# Side-chain replacements in a minibinder against RecX

The target is the regulatory protein RecX from Pseudomonadota: MRRTNELPEVQPMTPAGMGHEMMLQGGSQRRNADDHQQFAEYVRAHAADLPFLSQEEERQLIRAGVARFTIDFDEARWLAVGILHDNQVALERHLDRRLEGVLHRYSKTGRRRKISRKEFNDAVAIYRNWARNGISEQDVKIKTKRMIEENDWRVGRSRWIQSKRWYNKIPD

The starting design is an 80-residue minibinder: SKLSPIKRRGLLAELSEALIAFAEQFMADGGTDLRDLYLAFSKYAKENFGDATDDMIKEVFRDVMRENGTPEAELDRVLN

Computed backbone of the complex, before any changes:
């Protein structure tokens, strides 16, 4: 069963105020447990079979937890992360932290503190392996270049033509 | 206060990923000692994950390091 962004925009059709207030006052724990279970099933149906989930896709799942299942934002986040982890779905948010660490190491150990073309390509390959190829090589190269520039790390020249053409060819 | 099992599992997942990234940084900065890594990560985790308990941090550390080949006896020595 697949759920969509078109799911009900209309607030619950319960009798005005009374049922909703009683649910908040007397039954909120039971309702929250049912909402959590429904959201868990939603996450499994939409994402659990993916090798990799982008940050935007993660945010969309969390927003569905809040808007559709009436789950607090932090609770929706913890529920989604736990389920995705249990199903070995790699999160871009997590892998980006790992990539930053790898590039940081390269920036400290490279000749004259520069990230070589080989090190760049190795980082791209490592990331794709973590993501089980759920993100394209080109997109990882773009991400890696962006991360290098955000951290003000330097890149080395090609050993054959002493040029940064290999790096500058990667789109921003 | 106690976390629900699902929320606790999500926090453990986040701590696990945080440790992997932290360990790379620790080694890049010249760190080599397993107990020093544990102590530094424990401090980091408490500062950045307010609901993280000592027991959760130890569980995560043991699981991640075991997966990376650290012998159980060494983990016992470090974690007491």
């Amino acid at each position: 069963m697949r759920r969509t962004n078109e799911l009900p925009e209309v607030q619950p059709m319960t009798p005005a105020g009374m049922g909703h207030e009683m649910m908040l006052q007397g039954g909120s724990q039971r309702r929250n447990a049912d909402d959590h279970q429904q959201f868990a099933e939603y996450v499994r149906a939409h994402a659990a079979d993916l090798p990799f989930l982008s940050q935007e896709e993660e945010r969309q799942l969390i927003r569905a937890g809040v808007a559709r299942f009436t789950i607090d934002f932090d609770e929706a986040r913890w529920l989604a992360v736990g389920i995705l982890h249990d199903n070995q779905v790699a999160l871009e948010r997590h892998l980006d932290r790992r990539l930053e660490g790898v590039l940081h190491r390269y920036s400290k150990t490279g000749r004259r503190r520069k990230i070589s073309r080989k090190e760049f390509n190795d980082a791209v390959a490592i990331y794709r392996n973590w993501a089980r190829n759920g993100i394209s090589e080109q997109d990882v190269k773009i991400k890696t270049k962006r991360m290098i520039e955000e951290n003000d790390w330097r890149v080395g020249r090609s050993r054959w033509i002493q040029s940064k053409r290999w790096y500058n060819k990667i789109p921003d | 206060s106690k976390l629900s099992p699902i929320k606790r599992r999500g926090l453990l997942a986040e701590l696990s990923e945080a440790l992997i990234a932290f360990a790379e940084q620790f080694m890049a900065d010249g760190g080599t000692d397993l107990r020093d890594l544990y102590l530094a990560f424990s401090k980091y985790a408490k500062e950045n994950f307010g609901d993280a308990t000592d027991d959760m941090i130890k569980e995560v550390f043991r699981d991640v390091m075991r997966e990376n080949g650290t012998p159980e006896a060494e983990l016992d020595r470090v974690l007491n």

The site on RecX is helical. One end offers the nonpolar surfaces of Trp78, Leu79 and Val81, flanked by Glu75 and Asp86. Beyond His85 and His94, it is largely basic, with Arg93, Arg97, Arg98, Arg105 and Lys108. The binder lays its first helix along this surface.

All structures and binding changes here are computed, and none is confirmed by measurement. Each variant is made from the running best, initially the starting design, and compared with it.

## 1. I6F and F49Y

Binder Ile6, in the first helix, rests on target Leu79, while the loop residue Phe49 has no lasting contact. For these replacements, the predicted outcome is a gain of affinity.

Phe6 reaches target His36 as well as Leu79, and Tyr49 lies against target Trp78, although binder Glu14 leaves target Val81. Broader aromatic packing may explain the gain, but neither replacement is isolated. Both carry forward.

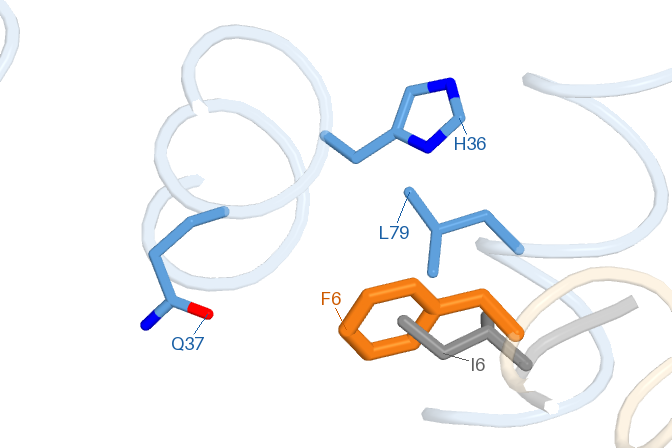
I6F beside target His36, Gln37 and Leu79, with the old side chain gray, the new one orange and target residues blue. Here and below, any dashes link polar atoms that lie close in one sampled model; the text goes by what most predictions agree on, which may be fewer bonds.

## 2. G10A

Binder Gly10, in the first helix, grazes target Trp78, Val81 and Gly82. Computed against the running best, G10A is strongly negative for binding.

The binder can no longer be placed reliably. The helix probably approaches RecX too closely here to admit even a methyl group, and glycine stays.

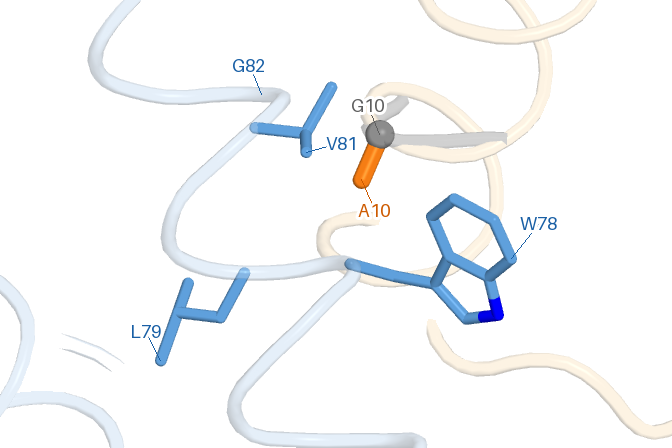
G10A laid onto the earlier pose, with target Trp78, Leu79, Val81 and Gly82.

## 3. I20L and M27K

Farther along the binder helix, Ile20 leans on target Arg98 and Met27 has no steady partner. This variant's predicted grip is about as tight as before.

Leu20 keeps the contact, binder Ala21 also meets target Arg98, and Lys27 sits near the like charge of target Arg105. The changes may each be small, or may cancel. The running best is unchanged.

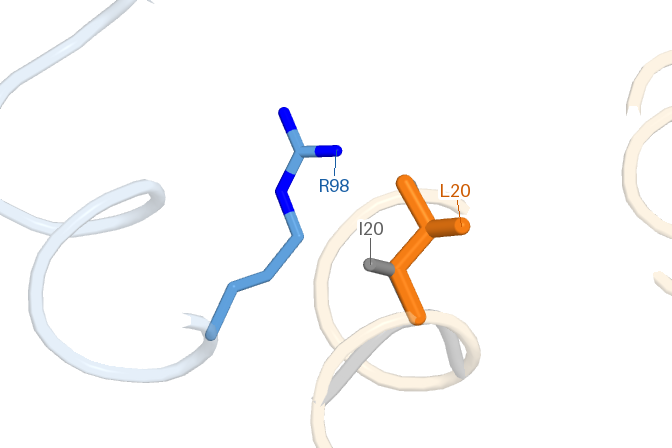
I20L beside target Arg98, with the old binder laid onto the new pose.

## 4. E17M, E24P and D29N

Binder Glu17 touches target His94 and forms a salt bridge with Arg98. Binder Glu24 lies against target Gly101, Val102 and Arg105, pairing with the last, and Asp29 pairs with target Lys108. Introduced together, the replacements are predicted to impair binding.

Met17 touches target His85 and His94, Pro24 has no stable contact, and Asn29 hydrogen-bonds to target Lys108. Binder Glu14 also loses its bridge to target Arg97. Lost charge pairs and a proline within the helix are plausible causes. None is kept.

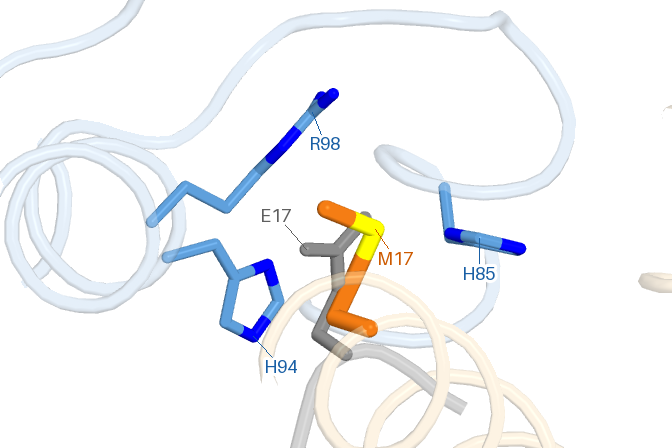
E17M with target His85, His94 and Arg98.

## 5. G10Q

Glutamine replaces binder Gly10, which skims target Trp78, Val81 and Gly82. In the modelling, this binder falls far short of the running best.

No dependable pose emerges. Since small nonpolar alanine and longer polar glutamine fare alike, lack of room is the likeliest explanation. Gly10 remains.

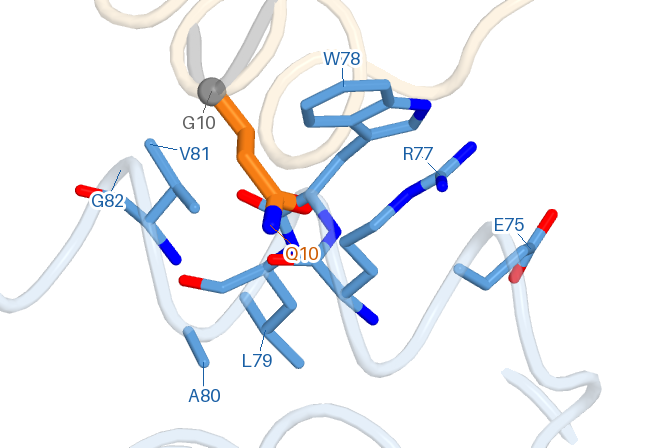
G10Q laid onto the earlier pose, with target residues including Trp78, Val81 and Gly82.

## 6. E17W and A21D

Binder Glu17 contacts target His94 and Arg98, while Ala21, one turn along, rests on target Arg97. With these replacements, the complex is expected to weaken.

Trp17 hydrogen-bonds to target His94 and touches Leu95, and Asp21 pairs with target Arg97. However, the binder shifts: its Glu14 loses target Arg97, and its Glu24 trades a bridge to target Arg105 for one to Arg98. The new contacts may cost more elsewhere than they return. Both replacements are dropped.

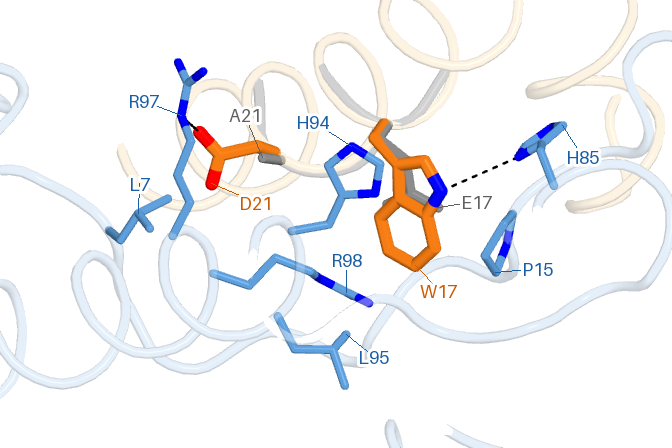
E17W and A21D near target His94, Leu95, Arg97 and Arg98, with the old binder laid onto the new pose.

## 7. E14R and A21D

Binder Glu14, midway along the helix, bridges to target Arg93 and Arg97, lies against Trp78 and His94, and hydrogen-bonds to that histidine. Binder Ala21 touches target Arg97. The predicted outcome is a large loss of affinity.

The variant has no convincing placement and is discarded. Arg14 would face two target arginines, making repulsion a likely cause, although A21D may contribute.

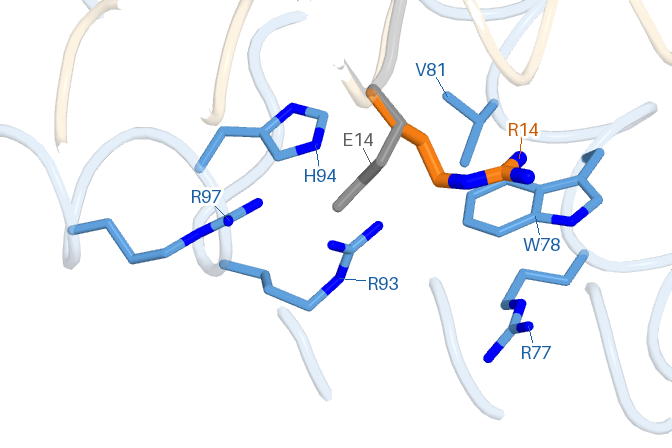
E14R laid onto the earlier pose, near target Trp78, Arg93, His94 and Arg97.

## 8. R9M, E14R and E24R

All three original residues form salt bridges: Arg9 with target Asp86, Glu14 with target Arg93 and Arg97, and Glu24 with target Arg105. Against the running best, the computed result is sharply negative for binding.

No trustworthy pose is found. Removing these pairs while presenting arginines to a basic surface probably destroys the charge match. Nothing carries forward.

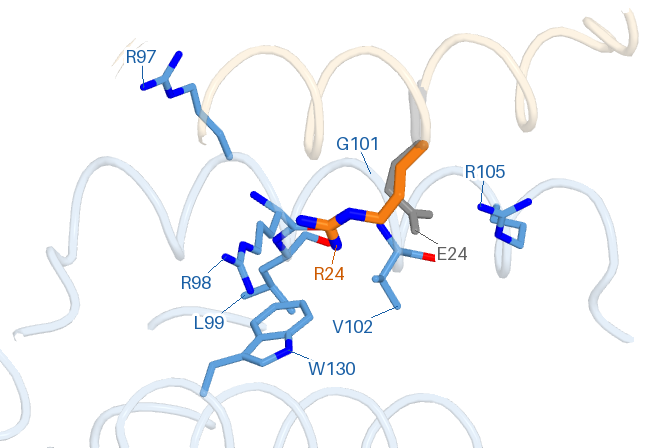
E24R laid onto the earlier pose, near target Arg98, Gly101, Val102 and Arg105.

## 9. A13F, E14F and E17D

Binder Ala13 sits against target His85, Glu14 pairs with target Arg93 and Arg97, and Glu17 with target Arg98. This variant's modelled grip is far looser than before.

Its position on RecX is uncertain. Two bulky rings may crowd the interface, and phenylalanine cannot supply the charge of Glu14. The running best stands.

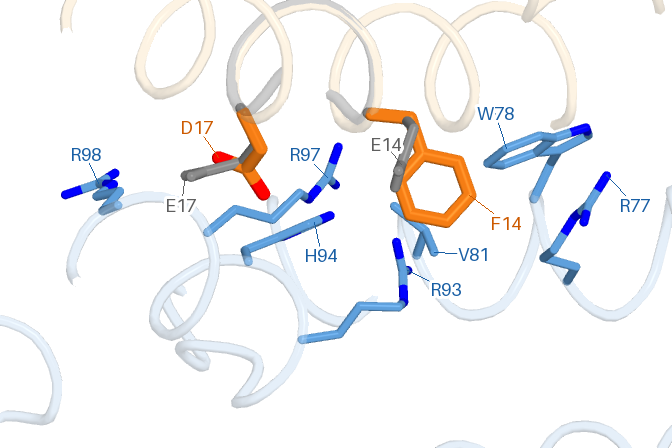
E14F and E17D laid onto the earlier pose, near target Arg93, His94, Arg97 and Arg98.

## 10. A28S and Y44L

Binder Ala28 nestles against target His104 and Arg105, and Tyr44, in the second helix, brushes target Arg97. Introduced into this binder, the replacements have little predicted effect on binding.

In a shifted pose, Ser28 retains only target Arg105 and Leu44 has no regular partner. The lost contacts seem to matter little. Neither replacement is adopted.

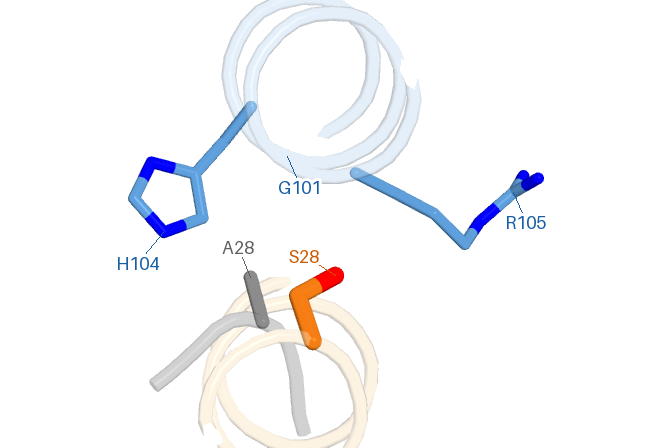
A28S with target Gly101, His104 and Arg105.

## 11. Q25N

Binder Gln25, in the first helix, only just reaches target Gly101. With asparagine here, the binder is predicted to outperform the running best.

Asn25 hydrogen-bonds to target His104. Shortening the side chain by one methylene probably positions the amide better and leaves less flexibility to lose on binding. This single replacement earns the credit and carries forward.

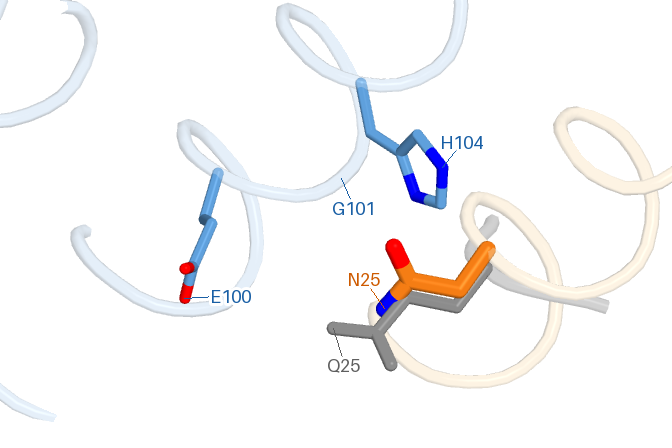
Q25N with target Glu100, Gly101 and His104.

## 12. E14D

Binder Glu14 engages target Trp78, Arg93, His94 and Arg97, and aspartate offers the same charge on a shorter arm. Owing to E14D, the modelled complex weakens greatly.

No reliable pose remains. Charge alone is evidently insufficient: the position probably needs glutamate's reach too, a reading that also fits the arginine and phenylalanine variants. Glu14 stays.

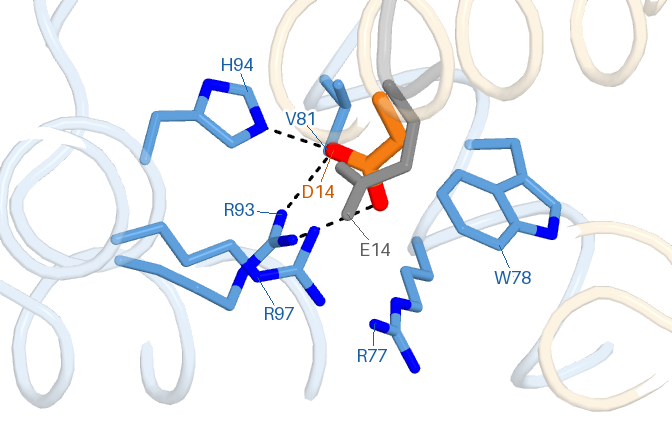
E14D laid onto the earlier pose, near target Trp78, Arg93, His94 and Arg97.

## 13. F6H and E24D

Binder Phe6 covers target His36 and Leu79, while Glu24 touches target Gly101 and pairs with Arg105. The predicted outcome is a loss of affinity.

The pose moves, and His6 keeps only target Leu79. Asp24 preserves the salt bridge, but binder Glu14 no longer packs against target His94. Either the more polar ring or the shorter acid could be responsible, and neither is kept.

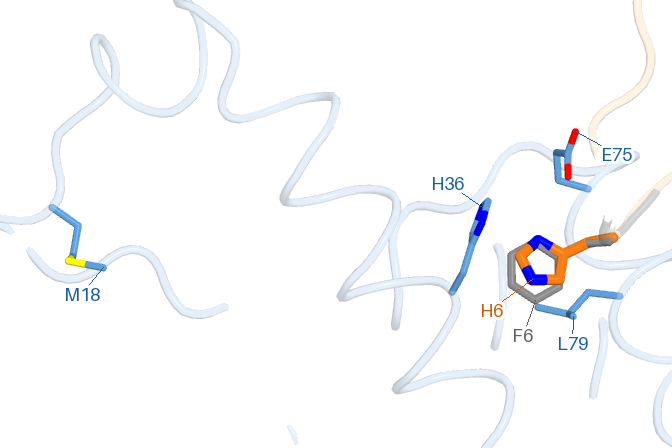
F6H with target Met18, His36, Glu75 and Leu79.

## 14. I20L, M27K and K43R

Binder Ile20 rests on target Arg98, Met27 now grazes target Arg105, and Lys43, in the second helix, has no persistent contact. Computed against the running best, the outcome is positive for binding.

The binder shifts, with Leu20 and Ala21 both against target Arg98 and Glu24 reaching target Val102. Binder Glu17 loses its salt bridge, and Asp29 its hydrogen bond to target His104. Lys27 lies near positively charged target Arg105, while Arg43 finds no steady partner.

These contacts do not clearly explain the gain. The difference from variant 3 could reflect Arg43, the presence of Asn25, or both. All three replacements carry forward.

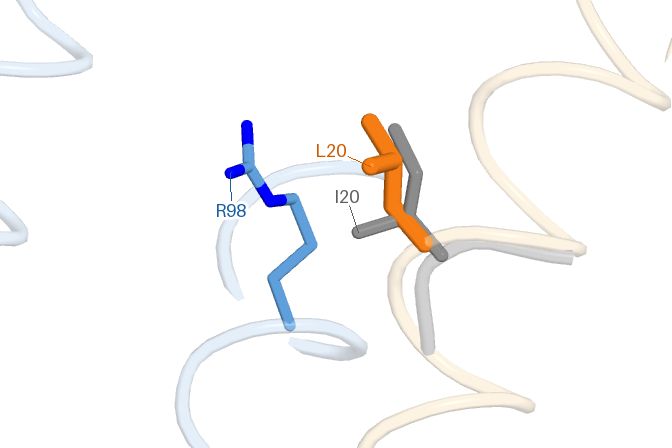
I20L with target Arg98.

## 15. L20A, E24N and A28T

Binder Leu20 meets target Arg98; Glu24 meets target Gly101, Val102 and Arg105; and Ala28 meets target His104 and Arg105. The variant's predicted grip is much looser than before.

Ala20 scarcely reaches target Arg98, and Thr28 loses steady contact. Asn24 keeps target Val102 but exchanges the Arg105 salt bridge for a backbone hydrogen bond. Reduced packing and charge pairing probably outweigh the restored bridge from binder Glu17 to target Arg98. The variant is set aside.

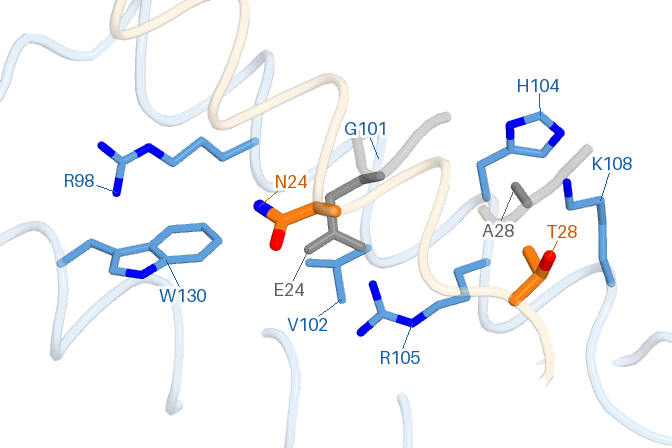
E24N and A28T near target Gly101, Val102, His104 and Arg105.

## 16. F6S, L20I and T70I

Binder Phe6 lies on target Leu79 and Leu20 on target Arg98, while Thr70, in a binder loop, has no stable contact. This binder is predicted to underperform the running best by a wide margin.

It adopts a different pose in which none of the new residues holds a contact. Because isoleucine serves at position 20 in earlier designs, losing the Phe6 ring is the leading suspect, though it is not isolated. None is retained.

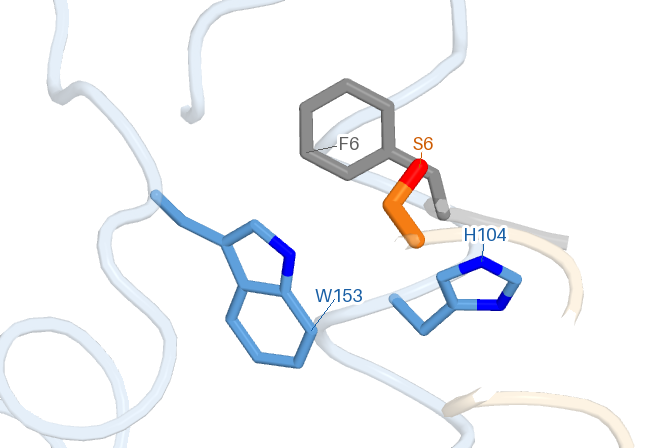
F6S with target His104 and Trp153, the old binder laid onto the new pose.

## 17. K7E

Binder Lys7, early in the first helix, lies against target Trp78. Reversing its charge has essentially no predicted effect on binding.

In a shifted pose, Glu7 touches target Trp78 and Glu75, despite sharing the latter's charge. Packing by the side chain's methylene groups may matter more here than the charge at its tip. Lys7 stays.

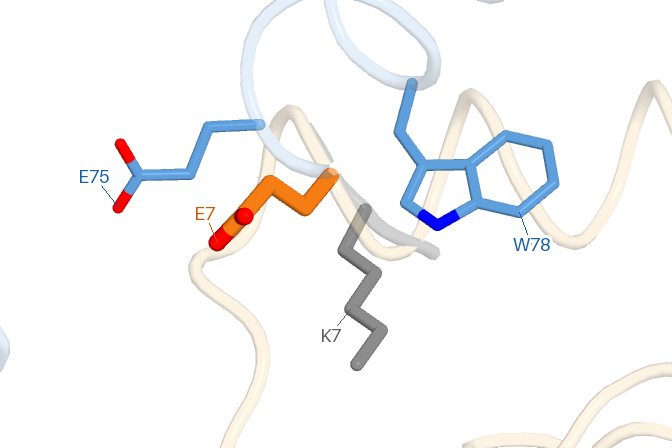
K7E with target Glu75 and Trp78.

## 18. K7E and R77E

Binder Lys7 touches target Trp78, while the binder's Arg77, in its fourth helix, makes no lasting contact with RecX. With both replaced, the computed complex weakens severely.

No credible pose is obtained. Since K7E alone is tolerated, R77E is implicated, by itself or in combination. The contacts do not explain why, although a disturbed charge balance within the binder is possible. Neither is kept.

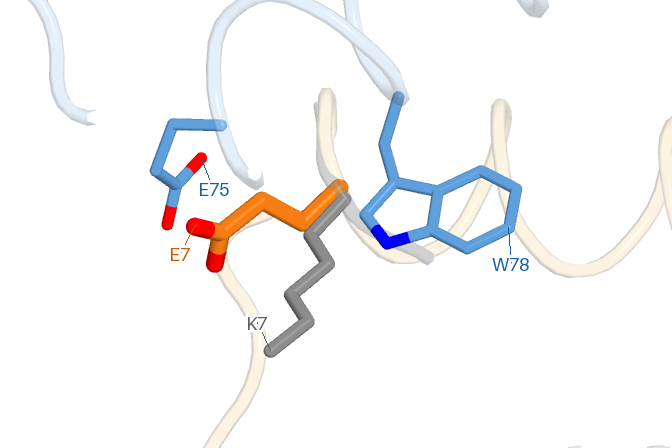
K7E laid onto the earlier pose, with target Glu75 and Trp78.

## What RecX wants from a binder

The overall best is variant 14, which carries I6F, I20L, Q25N, M27K, K43R and F49Y. It has a confidently modelled interface and is predicted to bind far better than the start.

Its sequence is: SKLSPFKRRGLLAELSEALLAFAENFKADGGTDLRDLYLAFSRYAKENYGDATDDMIKEVFRDVMRENGTPEAELDRVLN

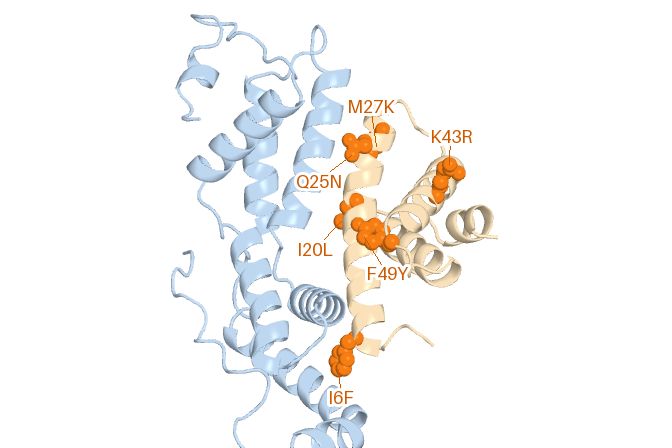
The final complex, with the target pale blue, the binder pale orange and side chains that differ from the start as orange spheres.

The predictions favor a closely fitting helix that is nonpolar near target Leu79 and acidic opposite the target's arginines. Single replacements give the firmest lessons. Binder position 10 favors glycine, position 14 favors glutamate reaching target Arg93, His94 and Arg97, and position 25 favors asparagine hydrogen-bonded to target His104.

Combined replacements give softer support to phenylalanine at binder position 6, glutamates at 17 and 24, leucine or isoleucine at 20, and alanine at 21. In the final model, binder Arg9 also pairs with target Asp86, Leu11 and Ala13 rest on target Trp78 and His85 respectively, and Tyr49 now hydrogen-bonds to target Arg97. Binder positions 7, 27, 28 and 44 appear to tolerate some change.

The predictions disfavor adding a side chain at position 10, shortening or reversing the central glutamates, and stripping away nonpolar packing. They also counsel care with charge reversals outside the interface, and with new contacts that displace existing salt bridges.